Client: How can a binder cover a site where exposed hydrophobic side chains sit among acidic ones that prefer water? My target is the phage tail assembly chaperone protein (E, or 41 or 14) from Hyphomicrobiales, possibly one domain of it.

Target: MKKQIVTLASPITINGKDVNEITLVREPIGRELGNFTPFDVAEGNIKALAYVLPKICSPHLPSTAIKDMSTGNIMAMTAGFNRFFDGLEPDGLVKTVETNPSQTTTSTTSPSQSDQKA

Starting minibinder, 86 residues: LEALFERLLRILRRLDPALGRWVAGWRPRFLPPGGSPANERFIASGIRFGQSAERKVASLSSERAKERARRRYARRVRRFVEWWFQ

Modelled complex:
Amino acid sequence: MKKQIVTLASPITINGKDVNEITLVREPIGRELGNFTPFDVAEGNIKALAYVLPKICSPHLPSTAIKDMSTGNIMAMTAGFNRFFDGLEPDGLVKTVETNPSQTTTSTTSPSQSDQKA
Amino acid sequence: LEALFERLLRILRRLDPALGRWVAGWRPRFLPPGGSPANERFIASGIRFGQSAERKVASLSSERAKERARRRYARRVRRFVEWWFQ
């Protein structure tokens, strides 16, 4: 029961309200992919995203809302989907030597690796 | 179906030989008796993904970046195969 919280690059309007976050409440199951495969979704194929994401989004997004997303929001949603599978690395910490992440103090590039908490 | 699977394996071996061997171990699940249209779609899209991954790796400027990308792509394929057959 894993959720993925997607922070949108720019707000979208749902039912008259601005939304900055979409939650993917679970991994999709096989029949929810229709004729698409995980590779299609992972590559950011808009047809695949528009088919699959409405089935697992909260708040609900119709396929048209996904097709109308900005490139930045599409990338954010795609990254959220991919996180369902990225966090399943055998040890998940193969790169734990990032205890001193290579954040070379450049002007506060804080979100350099979606893992802000590091 | 089998020809597509062999093409997929060739591409995956180029990205990461261990990945290719690991995926080859799933052959009975990819090639059930009577075939599988769903597996055919998975394999075909995997081939396209692998070809795109090779192009992206080739476009990277350093060998370190290429290696990181190859590992990321290989991990993703591994997870997708496990998910697909669970």

Consultant: It must bury nonpolar surface without stranding charges. Initially, binder helices 3 and 4 cover target P38, F39 and F85, while binder R48 pairs with target D40. Every structure and outcome here is a computed prediction, untested by experiment. Substitutions always belong to the binder, and the residues they contact to the target.

Client: The first trial is V77F/F80L/W83Y, on helix 4. V77 touches F39; F80 touches P38, F39, A42 and F85; W83 touches I29, G30, L33, P38 and F85. Could this weaken the interaction?

Consultant: Unlikely; it should stay similar, so the start remains the current lead. L80 loses A42, while Y83 leaves I29 and G30 but hydrogen-bonds to the P28 backbone. Gains and losses may cancel.

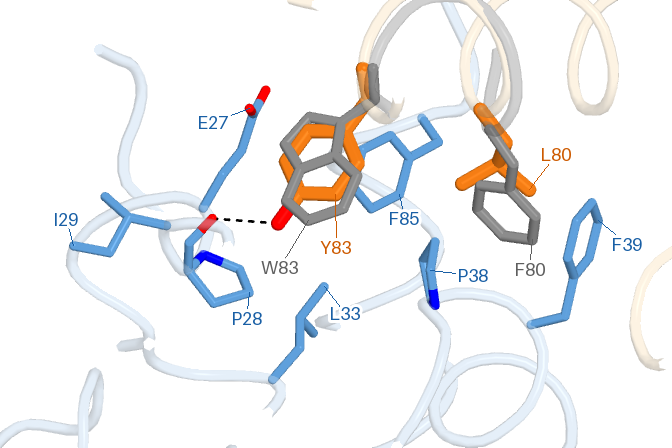
W83Y and F80L near target P28, L33, P38 and F85, with old side chains gray, new ones orange and target residues blue. These views use one predicted model apiece and draw its polar contacts as dashes; the text counts only contacts that most of the models share.

Client: In R41Y/S45N/R71Y, helix 3 residues R41 and S45 originally hydrogen-bond to the N35 backbone and T37, respectively; R71 has no steady contact. Is the target held more firmly?

Consultant: No, far less firmly in the prediction, with no reliable binding pose. Disrupting those hydrogen bonds could be responsible.

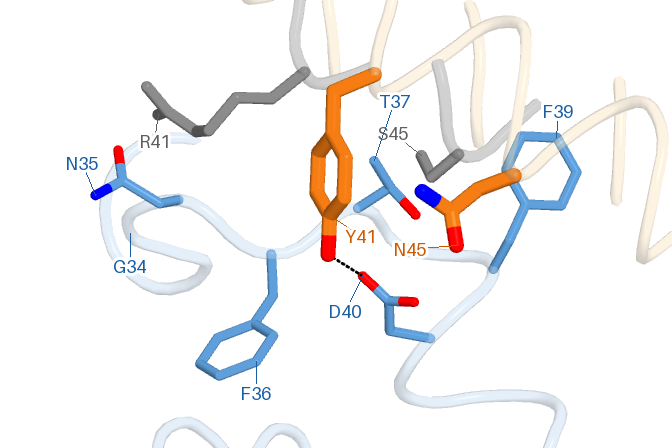
S45N and R41Y near target N35 and T37.

Client: F42, on helix 3, rests against T37, P38 and F39, and R76, on helix 4, against N82. Does F42L/R76I strengthen binding?

Consultant: Yes, predicted binding strengthens, making this the current lead. Both positions keep their partners, but the binder shifts: its R72 gains a salt bridge to D86 and its F80 reaches F81, while its R75 loses E89. The smaller side chains may seat the helices better, though neither earns separate credit.

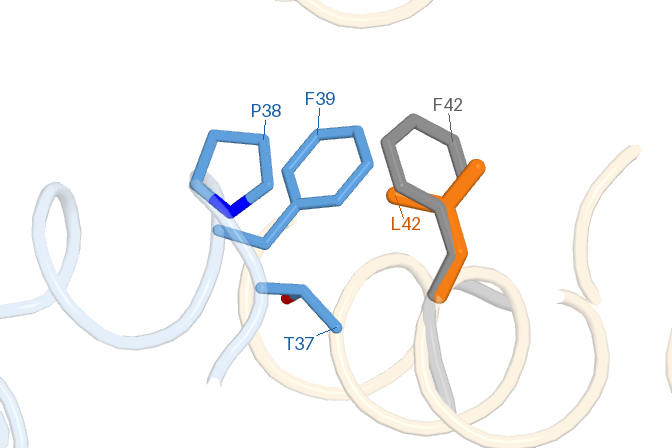
F42L beside target T37, P38 and F39, with the old binder overlaid on the new pose.

Client: G25, on helix 2, has no steady contact, and V77 touches F39. Could G25H/V77L weaken the interaction?

Consultant: Yes, it likely weakens it. L77 still touches F39 and H25 gains no partner, so the contacts don't explain the decline.

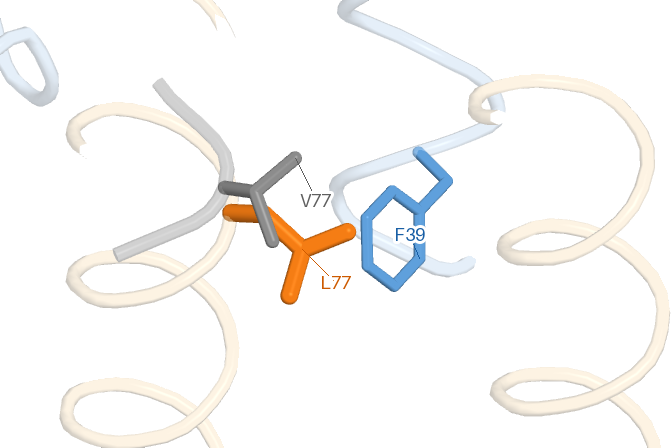
V77L beside target F39.

Client: G46, on helix 3, grazes F39, K56 has no steady partner, and F80 nestles among P38, F39, A42, F81 and F85. Does G46M/K56I/F80H hold the target more firmly?

Consultant: No, the expected hold is far weaker, and no dependable pose emerges. Polar histidine may suit that hydrophobic patch poorly, though its effect isn't isolated.

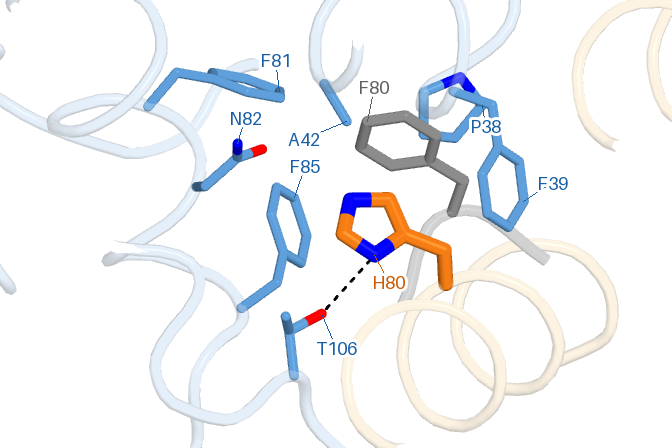
F80H among target P38, F39, A42, F81 and F85.

Client: On helix 4, R75 brushes F85 and D86, while E82 makes no lasting contact. Does R75L/E82Y strengthen binding?

Consultant: No, predicted binding gets weaker. L75 reaches L88 and P90, but the pose shifts, separating binder L42 from P38 and binder F80 from F81. The new peripheral packing may come at the centre's expense.

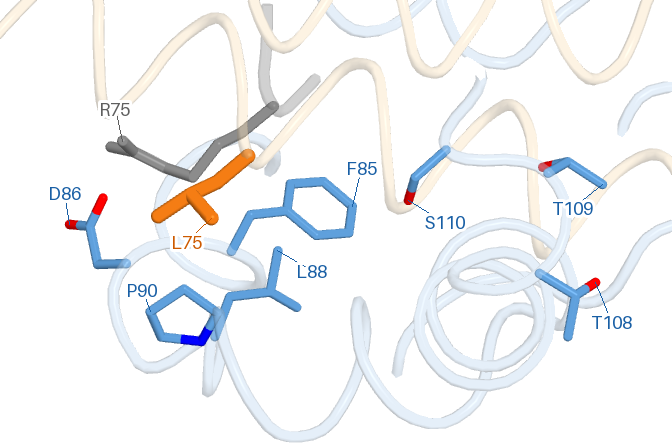
R75L near target F85, D86, L88 and P90.

Client: Could R29Y/G46I/E82T weaken the interaction? Of the original residues, only G46 meets the target, just skimming F39.

Consultant: Yes, it likely weakens it greatly, leaving no trustworthy pose. Isoleucine branches close to the backbone and might crowd F39, but the other substitutions could contribute.

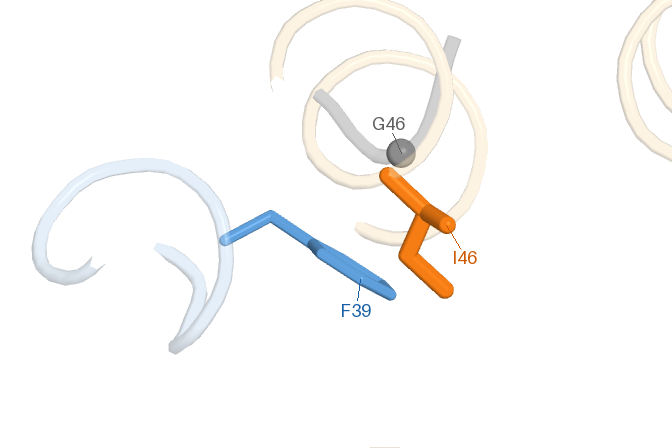
G46I beside target F39, overlaid on the earlier pose.

Client: Near G46 and its glancing contact with F39, binder F49 covers F39, A42 and E43. I'm curious whether G46Y/F49R leaves the target bound more firmly.

Consultant: No, far less firmly as modelled, with no convincing placement. Tyrosine may be too bulky, or arginine a poor replacement for the aromatic cover over F39.

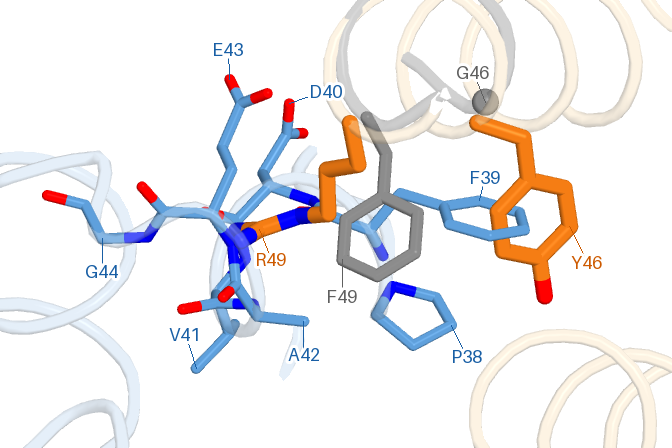
F49R and G46Y near target F39, A42 and E43, overlaid on the earlier pose.

Client: L1, in a loop, has no steady contact; G46 still grazes F39, and F80 occupies the hydrophobic patch. Does L1S/G46M/F80L strengthen binding?

Consultant: Yes, predicted binding strengthens greatly, and this becomes the current lead. M46 settles against F39, while L80 keeps P38, F39 and F85 in a shifted pose. Flexible methionine may fill space that glycine left empty. It also appeared in the poorly faring G46M/K56I/F80H, so its companions seem to matter.

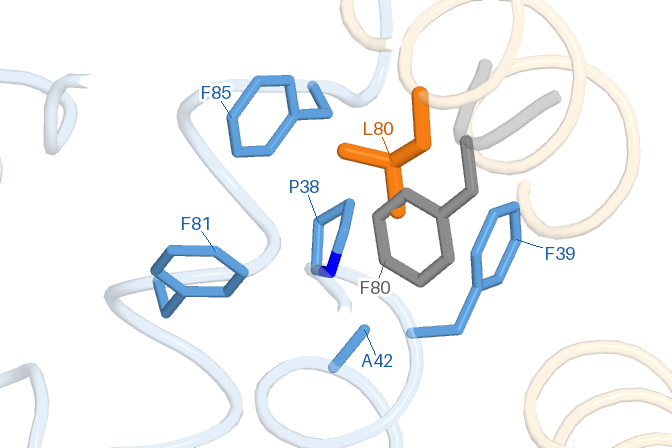
F80L among target P38, F39, A42, F81 and F85.

Client: F49 covers F39, A42 and E43; W84, on helix 4, touches T37 and P38; the binder's own F85 has no steady partner. Could F49I/W84Y/F85Y weaken the interaction?

Consultant: Yes, it likely weakens it severely, and the pose becomes uncertain. Both replacements of F49 accompany large losses, suggesting that its ring matters, although neither comes alone.

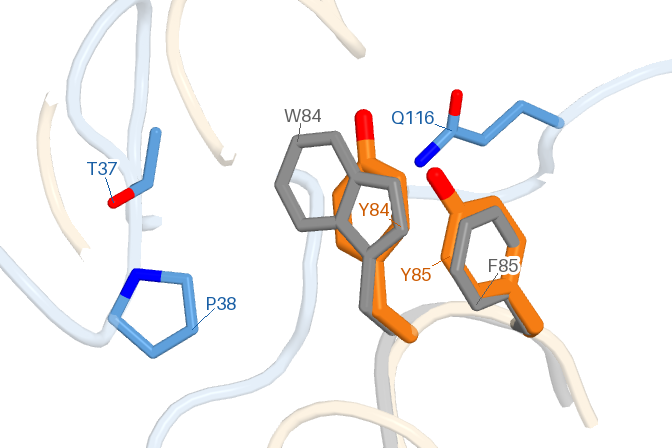
W84Y and F85Y near target T37 and P38, overlaid on the earlier pose.

Client: A38 lacks a steady contact, L80 touches P38, F39 and F85, and W84 touches T37 and P38. Does A38E/L80A/W84H give a firmer hold?

Consultant: No, the computed hold is far weaker, without a reliable pose. Shrinking two hydrophobic side chains together may uncover target P38.

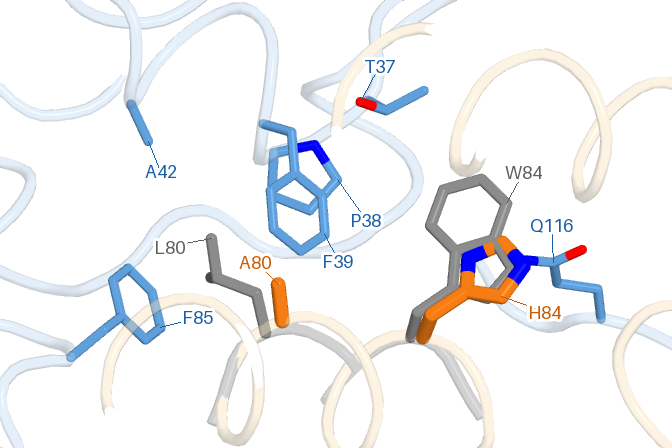
L80A and W84H near target T37, P38, F39 and F85, overlaid on the earlier pose.

Client: R41 hydrogen-bonds to the N35 backbone, L42 touches T37 and F39, and terminal Q86 has no steady partner. Does R41P/L42E/Q86S strengthen binding?

Consultant: No, predicted binding gets far weaker. P41 loses the hydrogen bond, and E42 keeps only T37. Proline may distort helix 3, and glutamate probably makes a poor neighbour for F39.

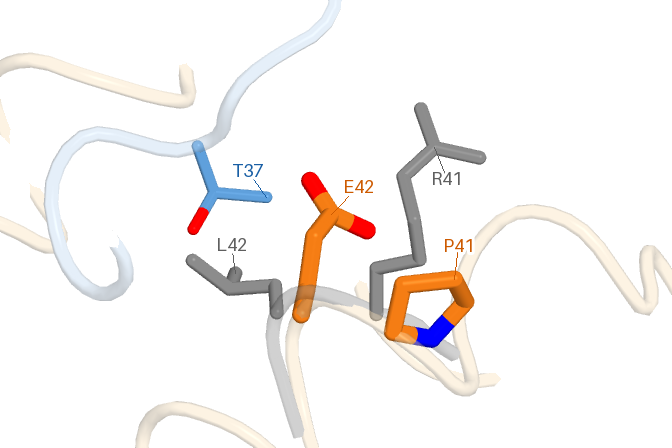
L42E and R41P near target T37, with the old binder overlaid on the new pose.

Client: On helix 2, W22 touches P101 and R29 has no steady contact; on helix 4, R72 pairs with D86. Could W22L/R29K/R72L weaken the interaction?

Consultant: Yes, it likely does. L22 loses P101, and L72 touches D86 without a salt bridge. Either loss could account for it.

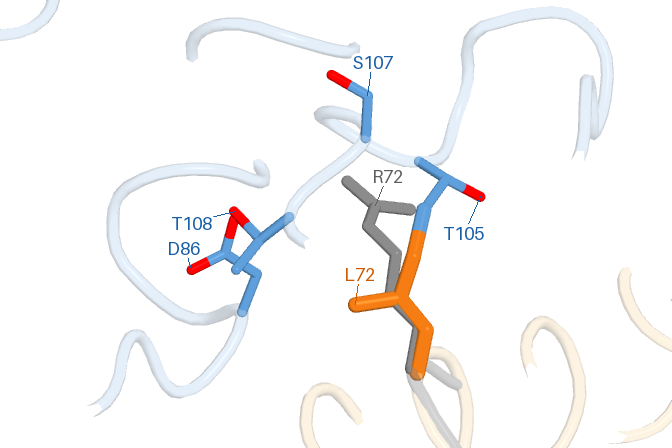
R72L near target D86, with the old binder overlaid on the new pose.

Client: Binder P28 has no lasting contact, L80 touches P38, F39 and F85, and W83 spans I29, G30, L33, P38 and F85. Is the target bound more firmly with P28G/L80A/W83Y?

Consultant: No, less firmly in the prediction. Y83 hydrogen-bonds to the backbone of target P28. A80 keeps its partners but probably fills the space less well, and glycine might loosen helix 2.

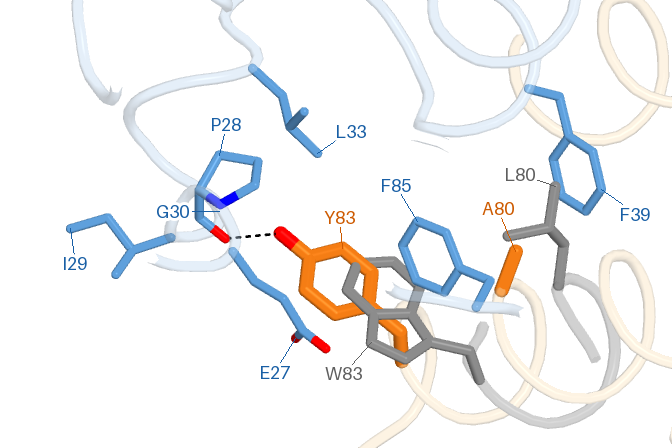
W83Y and L80A near target P28, L33, F39 and F85.

Client: With V77 against F39 and W83 spanning that same patch, does V77F/W83Y strengthen binding?

Consultant: No, predicted binding stays about the same, so the current lead stands. F77 keeps F39, while Y83 trades I29 and G30 for the hydrogen bond to target P28, apparently an even exchange.

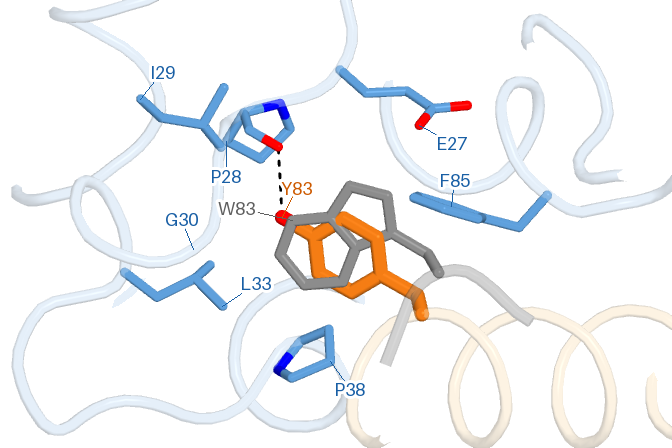
W83Y near target P28, I29, G30 and L33.

Client: Could W83Y/W84Q weaken the interaction? It replaces both that tryptophan and its neighbour on T37 and P38.

Consultant: Unlikely; it should stay similar, and the current lead is kept. Y83 again bonds to target P28, while Q84 only skims P38. W84 thus seems dispensable here, which cautions against blaming it for the earlier losses.

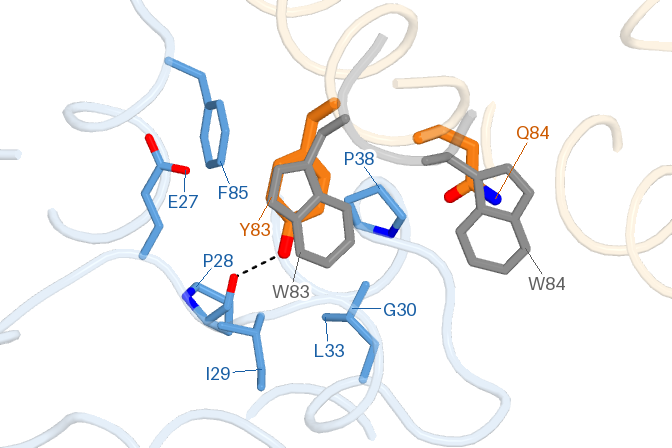
W83Y and W84Q near target P28, L33, P38 and F85.

Client: Which design comes out best overall?

Consultant: The one carrying L1S/F42L/G46M/R76I/F80L, predicted to bind far better than the start, with a confidently modelled interface.

Final design: SEALFERLLRILRRLDPALGRWVAGWRPRFLPPGGSPANERLIASMIRFGQSAERKVASLSSERAKERARRRYARIVRRLVEWWFQ

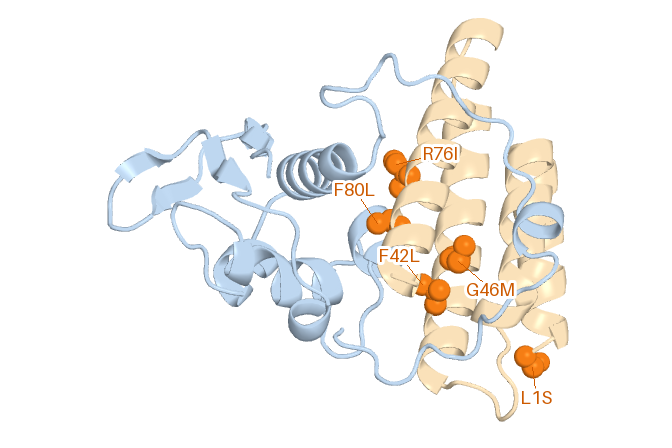
The final complex, with the target pale blue, the binder pale orange and side chains that differ from the start as orange spheres.

Client: What does this target want from a binder?

Consultant: The predictions favor hydrophobic cover over target P38, F39 and F85: leucine at binder positions 42 and 80, methionine at 46, phenylalanine at 49, and tryptophan or tyrosine at 83. Around that core, they favor hydrogen bonds from binder R41 and S45, binder I76 against target N82, and binder R48 and R72 pairing with target D40, E43 and D86.

Binder positions 77 and 84 appear to tolerate some change. Because substitutions come in groups, the cautions are inferences: avoid isoleucine or tyrosine at 46, histidine or alanine at 80, proline at 41, charge at 42, and losing the ring at 49.